Engineer: The target is a toxin from Aurantimonas coralicida, possibly one domain of it: MEMADYRLSREALRDVKSIMDYTAREFGRTQADRYRAELHAAALTIVAFPRLGRPYRTSTGEFYRRHDCGRHGLFYSETDGGIVIVRILHLMMNLDDHLR

The starting nanobody, numbered sequentially along its chain, is: EVQLVESGGGLVQAGGSLRLSCAASGFTFPVLSEYWYRQAPGKEREWVAAIYDDGSAFYADSVKGRFTISRDNSKNTVYLQMNSLKPEDTAVYYCNVLLEITEDYFRAYWGQGTQVTVSS

Folding the sequences together gives this model.
């Protein structure tokens, strides 16, 4: 039996809440719940394979990895305590404006 | 103590069916959801199906219509009924339980996996 943890940054937690509010408003609660499940499943994939995500370096030099789920990218860092998801951003956004 | 006991894997011909089971117990935090994942040789582990604490079920597109996830609360067991199996379903199937420790902190437990082999 294997155990693994992940966390959301404060910003990523706000991203999730915004995504769930938008999805529920536009597509209903059932679709929002489905998408929440898909986002968590993507996070579990990241935990299992931390190096799967594509490297991403911001214009200010910060290093992250990116794993996509649906219409969003999960941006994360690998730490000694596991995975921290730092942002969950819509793929149509200007990523440099939203990722710090 | 946390226990995940997987069973039901085996060898089956294409077009056949299998039912996987995952008995889960010993959790001291709320279980948010339970998942089935699979990993084929040389590939990344992929999500197959999810079931939430309210019974809502969700599926990857590759298995939708063929696989059904369900839970028997009296046995604290989650099932994956796999019908119309194809050789590309060949993989080790993993049970996973996701706990919400806090709204921003999650812990997952993985079973040891059960082999499913679909021959053509």
């Amino acid at each position: 039996m294997e155990m693994a943890d992940y966390r959301l940054s404060r910003e990523a937690l706000r991203d999730v809440k915004s995504i769930m509010d938008y999805t529920a408003r536009e597509f209903g609660r059932t679709q929002a719940d489905r998408y929440r499940a898909e986002l968590h499943a993507a996070a579990l994939t990241i935990v299992a394979f931390p190096r799967l995500g594509r490297p991403y370096r911001t214009s200010t030099g910060e290093f992250y990895r990116r794993h996509d789920c649906g219409r969003h990218g999960l941006f994360y860092s690998e730490t000694d305590g596991g995975i921290v998801i730092v942002r969950i951003l819509h793929l149509m956004m200007n990523l440099d404006d939203h990722l710090r | 103590e946390v226990q995940l006991v997987e069973s039901g894997g085996g060898l089956v011909q294409a077009g056949g069916s299998l039912r996987l089971s995952c008995a889960a117990s010993g959790f001291t935090f709320p279980v948010l959801s339970e998942y089935w994942y699979r990993q084929a040789p040389g590939k990344e582990r992929e999500w197959v199906a999810a079931i939430y604490d309210d019974g809502s079920a969700f599926y990857a597109d590759s298995v939708k219509g063929r696989f059904t996830i369900s839970r028997d609360n009296s046995k604290n067991t989650v099932y994956l009924q796999m019908n119309s199996l194809k050789p590309e379903d060949t993989a080790v199937y993993y049970c996973n339980v996701l706990l919400e420790i806090t709204e921003d902190y999650f812990r997952a437990y993985w079973g040891q996996g059960t082999q499913v082999t679909v021959s053509s």

Analyst: Every structure and binding outcome here is a computational prediction, not a measurement.

Engineer: What's the binding outcome of R107N, in the binder's CDR3?

Analyst: A large predicted reduction. R107 lies against target M3 and D5 and forms a salt bridge with D5. Asparagine is shorter and uncharged, and no reliable complex is predicted with it, so the charge, the reach or both probably matter. The starting design remains the reference.

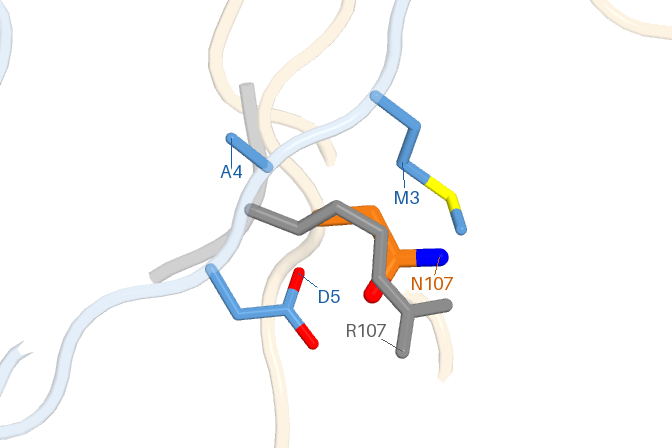
R107N overlaid on the reference pose, with the old side chain gray, the new one orange, and target M3, A4 and D5 blue. Only one of the repeated predictions is pictured each time, with dashes for its possible hydrogen bonds; the text goes by what most predictions agree on, which may be fewer bonds.

Engineer: Does L32R/Y105G, in CDR1 and CDR3, make the nanobody bind better?

Analyst: No, it is predicted to bind far worse, with no dependable placement on the target. Binder L32 touches target H40, while Y105 rests on target D5 and R7 and hydrogen-bonds to D5. Arginine puts charge where leucine was and glycine removes the ring; either could be responsible.

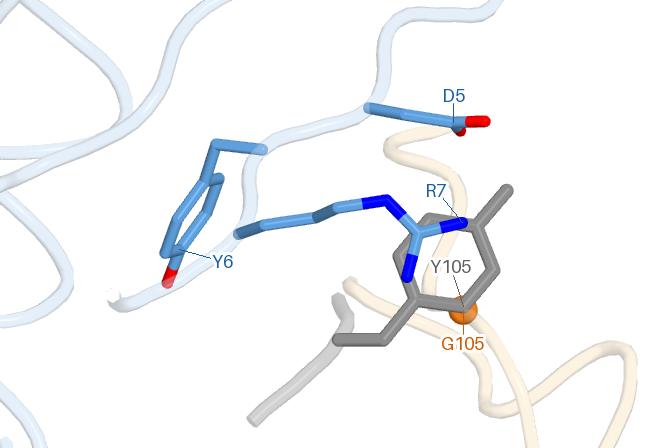
Y105G overlaid on the reference pose, beside target D5, Y6 and R7.

Engineer: Is complex formation favoured or disfavoured by Y52G/Y105E?

Analyst: Strongly disfavoured in the prediction, which gives no trustworthy pose. Glycine removes the CDR2 ring that covers target A37. Glutamate replaces the ring at 105 with a negative charge near target D5, which may repel it. This candidate cannot separate the two effects.

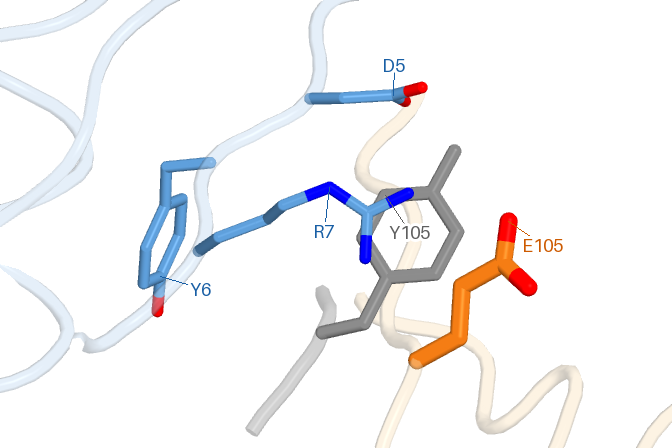
Y105E overlaid on the reference pose, beside target D5, Y6 and R7.

Engineer: Does the F58Q variant, in CDR2, represent an improvement?

Analyst: No, a large predicted regression, and the binding mode becomes uncertain. F58 lies across target D33, R34 and A37 on a helix. A flexible, polar glutamine probably cannot replace that broad, flat surface.

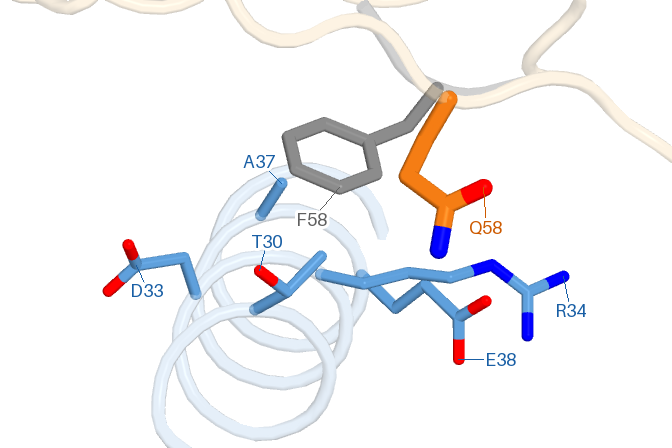
F58Q overlaid on the reference pose, near target D33, R34 and A37.

Engineer: Would F106V, in CDR3, make the binder better?

Analyst: Probably not; it looks far worse, with no convincing complex predicted. F106 makes a backbone hydrogen bond with target Y6, while its ring touches Y6 and L8 on the strand and H40 on a helix. Valine is hydrophobic too, but likely too short to span them.

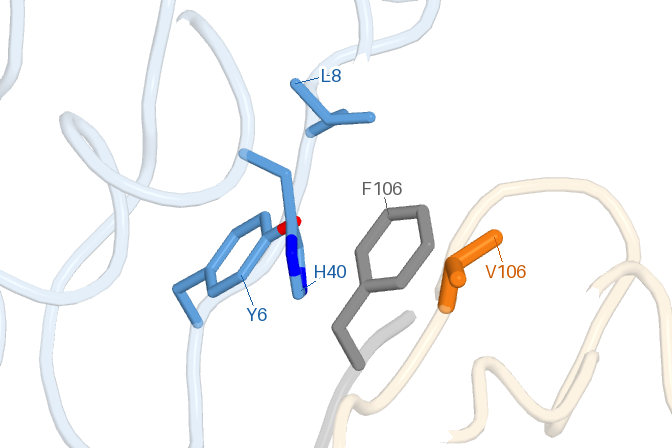
F106V with target Y6, L8 and H40.

Engineer: What's the binding outcome of Y52F?

Analyst: A large predicted improvement, making this the new reference. Without its hydroxyl, the ring keeps target A37 and also reaches H40. Elsewhere, binder Y35 gains a hydrogen bond to the backbone of target A37, and binder N96 meets target L44. A less polar ring may let the nanobody settle closer against the helix.

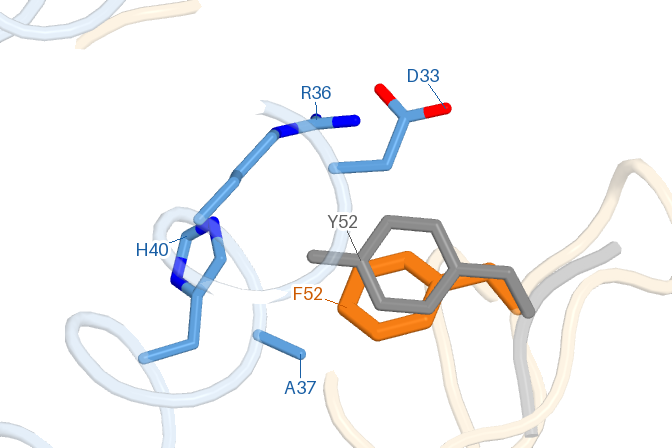
Y52F with target D33, R36, A37 and H40.

Engineer: Does Y105G alone make this reference bind better?

Analyst: No, predicted binding is far worse, and no pose can be trusted. Glycine cannot supply the ring against target D5 and R7 or the side-chain hydrogen bond to D5, and it may loosen CDR3. So this mutation is damaging even without L32R.

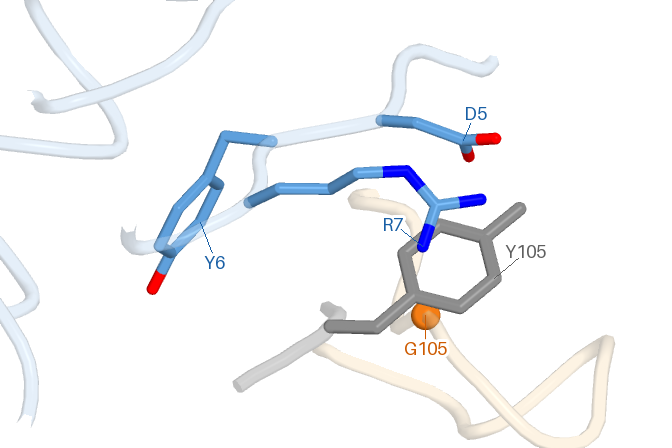
Y105G overlaid on the reference pose, near target D5, Y6 and R7.

Engineer: Is complex formation favoured or disfavoured by D104V, in CDR3?

Analyst: Neither; predicted formation is about the same. Valine preserves the backbone hydrogen bond with target L8 and adds packing against L8 and L13, while binder L4 picks up target M1. The extra contacts bring no evident benefit, so the reference keeps D104.

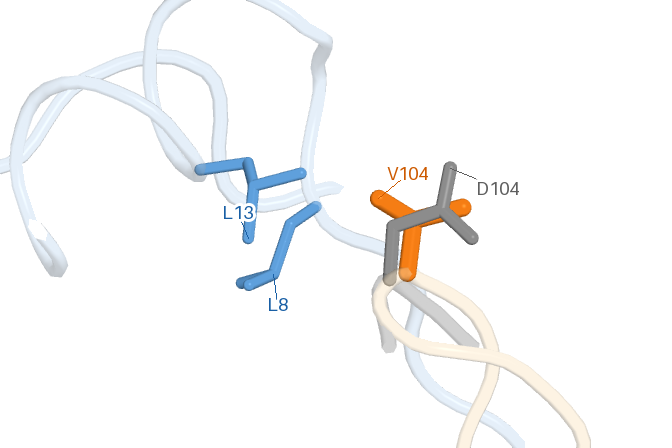
D104V with target L8 and L13.

Engineer: Does Y105H represent an improvement in binding?

Analyst: Yes, a predicted improvement, and it is carried forward. Histidine retains the packing on target D5 and R7 and the hydrogen bond to D5, then adds one to R7. Its ring can both donate and accept hydrogen bonds, which plausibly suits this acidic and basic pair.

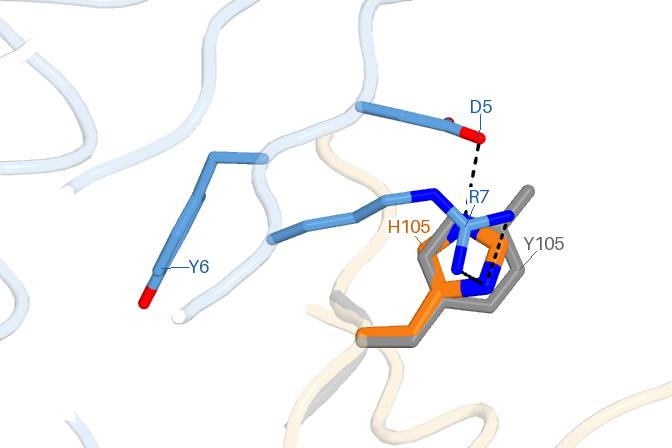
Y105H with target D5, Y6 and R7.

Engineer: Would A108W, further along CDR3, make the binder better?

Analyst: Probably not; it looks far worse, and the prediction finds no reliable arrangement. A108 pairs backbone to backbone with target A4. Such closely paired chains probably leave too little room for tryptophan.

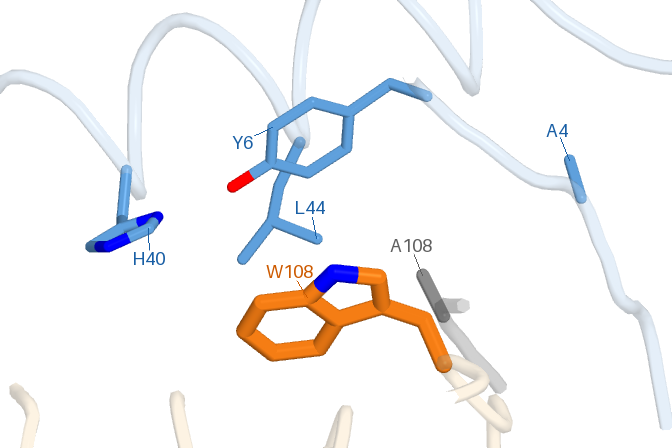
A108W overlaid on the reference pose, among target A4, Y6, H40 and L44.

Engineer: What's the binding outcome of A108P/Y109F?

Analyst: A predicted reduction. Proline touches target A4 and L44, but the backbone hydrogen bond to A4 disappears, consistent with proline having no amide hydrogen. F109 keeps target M3 but loses M1. Binder W110 also loses its backbone bond to target E2 and its contact with L44. The strand pairing seems to fray, though neither mutation can be blamed alone.

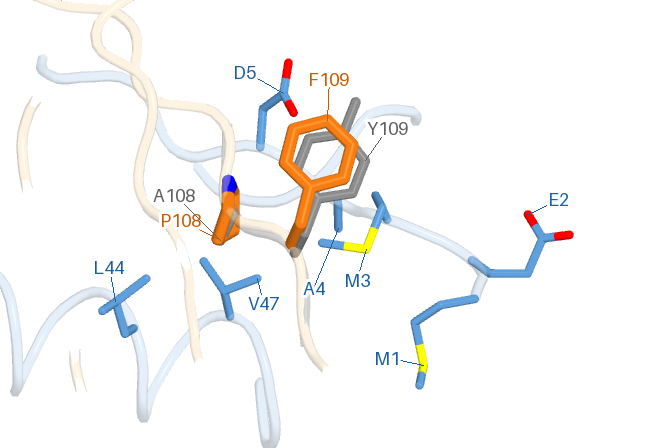
A108P/Y109F with target M1, E2, M3, A4 and L44.

Engineer: Does F106Q make the nanobody bind better?

Analyst: No, it is predicted to bind far worse, without a credible pose. In the reference, F106 sits against target Y6 and H40. Glutamine is longer than valine but polar, and the two results together suggest a need for an aromatic ring.

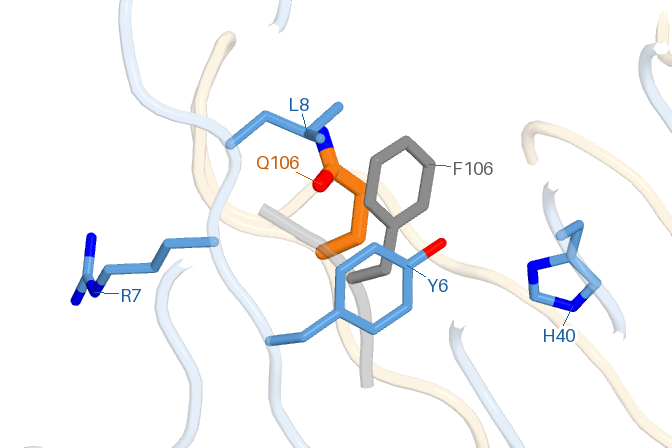
F106Q with target Y6, R7, L8 and H40.

Engineer: Is complex formation favoured or disfavoured by F106Y?

Analyst: Favoured in the prediction, so this becomes the reference. Tyrosine keeps the backbone bond to target Y6 and the packing on Y6 and H40. It also recovers the contact with target L8 seen in the starting design, and binder Y37 regains packing on target A41. The longer aromatic side chain may fill the site better; no hydrogen bond from its hydroxyl is evident.

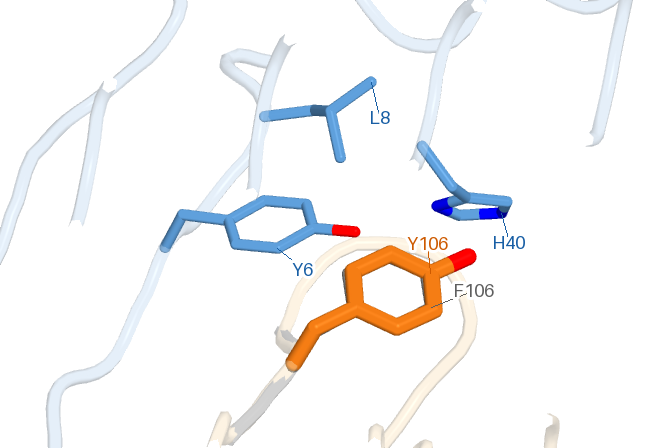
F106Y with target Y6, L8 and H40.

Engineer: Does F58Y represent an improvement?

Analyst: No, a predicted regression. Tyrosine touches target D33, R34 and A37 just as phenylalanine does, while binder F52 loses contact with target R36. That could reflect a small shift in CDR2, but the contacts at 58 don't explain the drop.

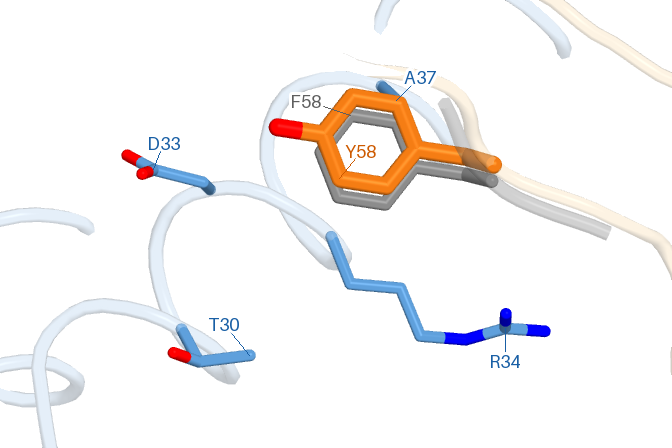
F58Y with target T30, D33, R34 and A37.

Engineer: Would Y35L/H105Y, in CDR1 and CDR3, make the binder better?

Analyst: Probably not; predicted binding looks far worse. Leucine keeps target L44 but gives up A41 and the hydrogen bond to the A37 backbone. Returning to Y105 removes the hydrogen bond to target R7. Binder Y59 and D61 also lose their polar links to target R34. Undoing Y105H probably contributes, but Y35L's share isn't isolated.

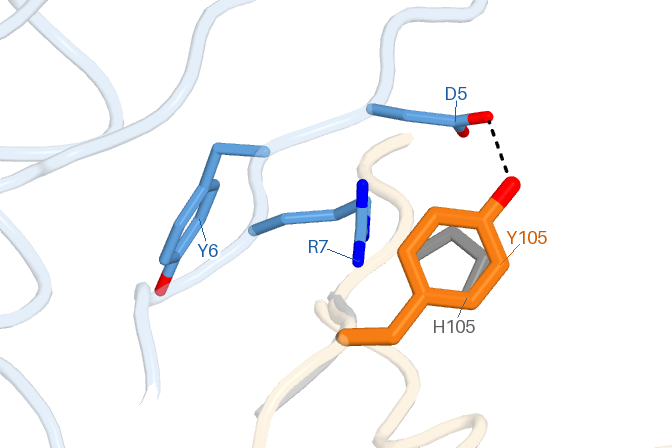
H105Y with target D5, Y6 and R7.

Engineer: What's the binding outcome of L98M/E103D, both in CDR3?

Analyst: A large predicted reduction. Methionine keeps target Y6 and H40 and adds L44, but aspartate loses the salt bridge to target K17 and only grazes L13. Binder L32 also comes off target H40. The acid may simply be too short, although methionine could contribute too.

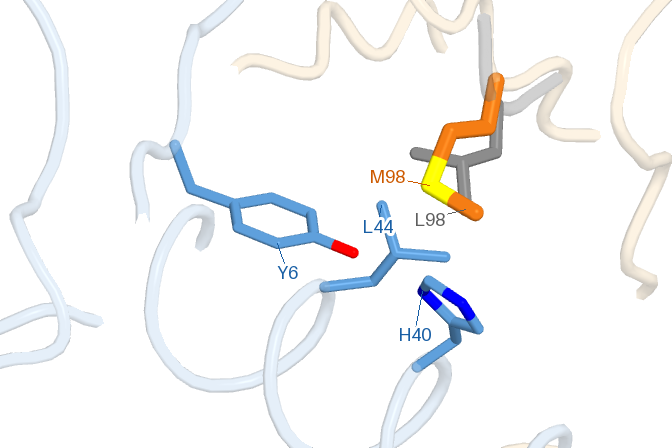
L98M with target Y6, H40 and L44.

Engineer: Does F58P make the nanobody bind better?

Analyst: No, modelled binding is far worse. Proline still touches target D33 and R34 but no longer reaches A37. Binder Y35 loses its hold on target A37 and A41, and binder L32 leaves target H40. Removing the aromatic ring and constraining the backbone probably disturbs the fit along the helix.

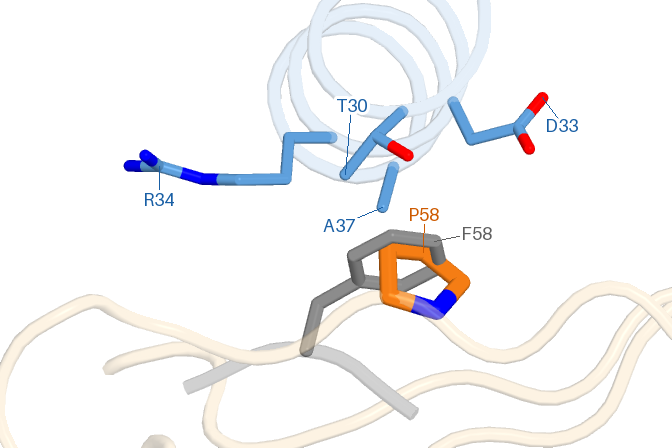
F58P with target T30, D33, R34 and A37.

Engineer: Is complex formation favoured or disfavoured by S33A/F58Y?

Analyst: Favoured, by prediction, and both mutations join the reference. Binder position 33, in CDR1, has no steady target contact as serine or alanine, and Y58 keeps target D33, R34 and A37. Since F58Y alone is worse on the same background, S33A makes the difference, at least alongside Y58. It may influence loop shape, but the contacts offer no explanation.

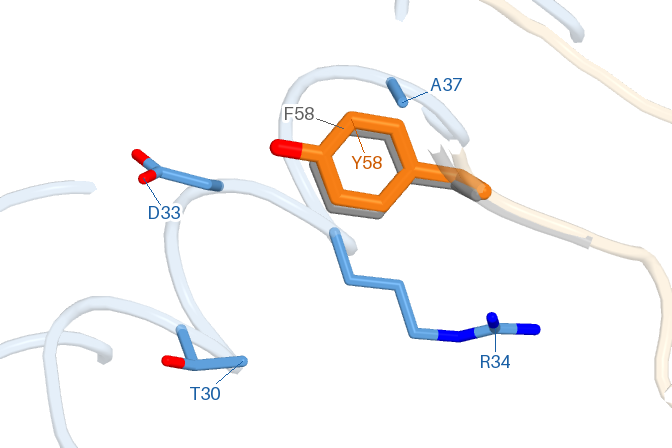
F58Y from the S33A/F58Y candidate, with target T30, D33, R34 and A37.

Engineer: Does R107Y/Y109W represent an improvement?

Analyst: No, a predicted regression. Y107 still rests on target D5 but loses the salt bridge and the M3 contact, while W109 keeps target M1 and M3. Losing arginine is the likelier cause, in line with R107N, though the bulkier tryptophan may play a part.

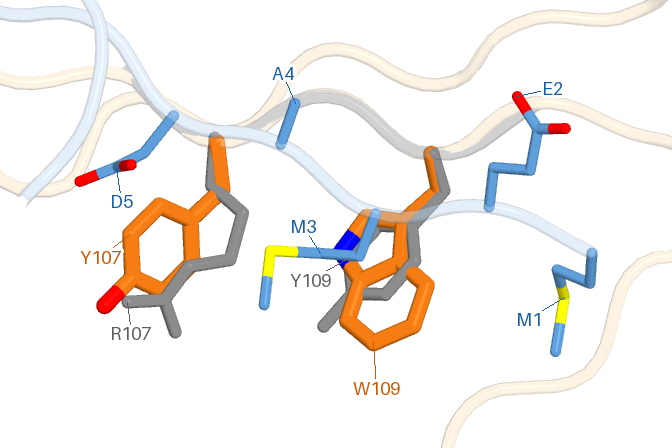
R107Y/Y109W with target M1, M3 and D5.

Engineer: Which design comes out best overall?

Analyst: The one carrying S33A/Y52F/F58Y/Y105H/F106Y, which has a confidently modelled interface and is predicted to bind far better than the start: EVQLVESGGGLVQAGGSLRLSCAASGFTFPVLAEYWYRQAPGKEREWVAAIFDDGSAYYADSVKGRFTISRDNSKNTVYLQMNSLKPEDTAVYYCNVLLEITEDHYRAYWGQGTQVTVSS

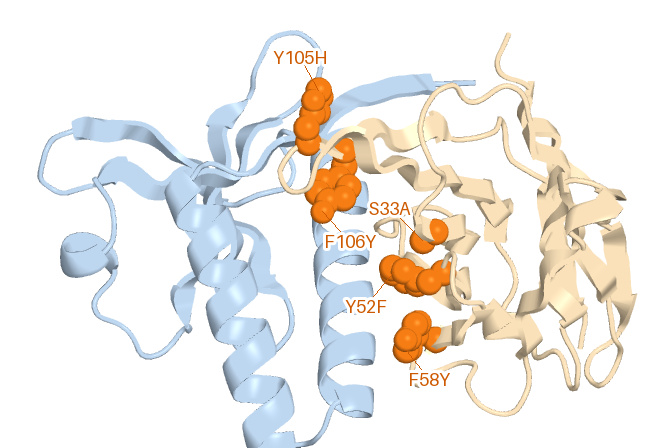
The whole final complex, with the target pale blue, the binder pale orange, and side chains that differ from the start as orange spheres.

Engineer: What does this target want from a binder?

Analyst: The predictions favour a CDR3 that runs along the target's N-terminal strand, with binder 104, 106, 108 and framework 110 bonding through their backbones to target L8, Y6, A4 and E2. They prefer histidine at 105 beside target D5 and R7, an aromatic ring at 106, best as tyrosine, arginine at 107 for target D5, and a small alanine at 108. Binder E103, which reaches target K17, also looks worth keeping, while 104 tolerates valine.

Against the target's helix, they favour phenylalanine at binder 52 and an aromatic ring at 58, with tyrosine there preferred only alongside S33A. Binder Y35 probably helps through its hydrogen bond to target A37. They argue against removing the aromatic rings at 58, 105 or 106 and putting bulk at 108, and, less certainly, against proline at 108 or anything that breaks the CDR3 salt bridges.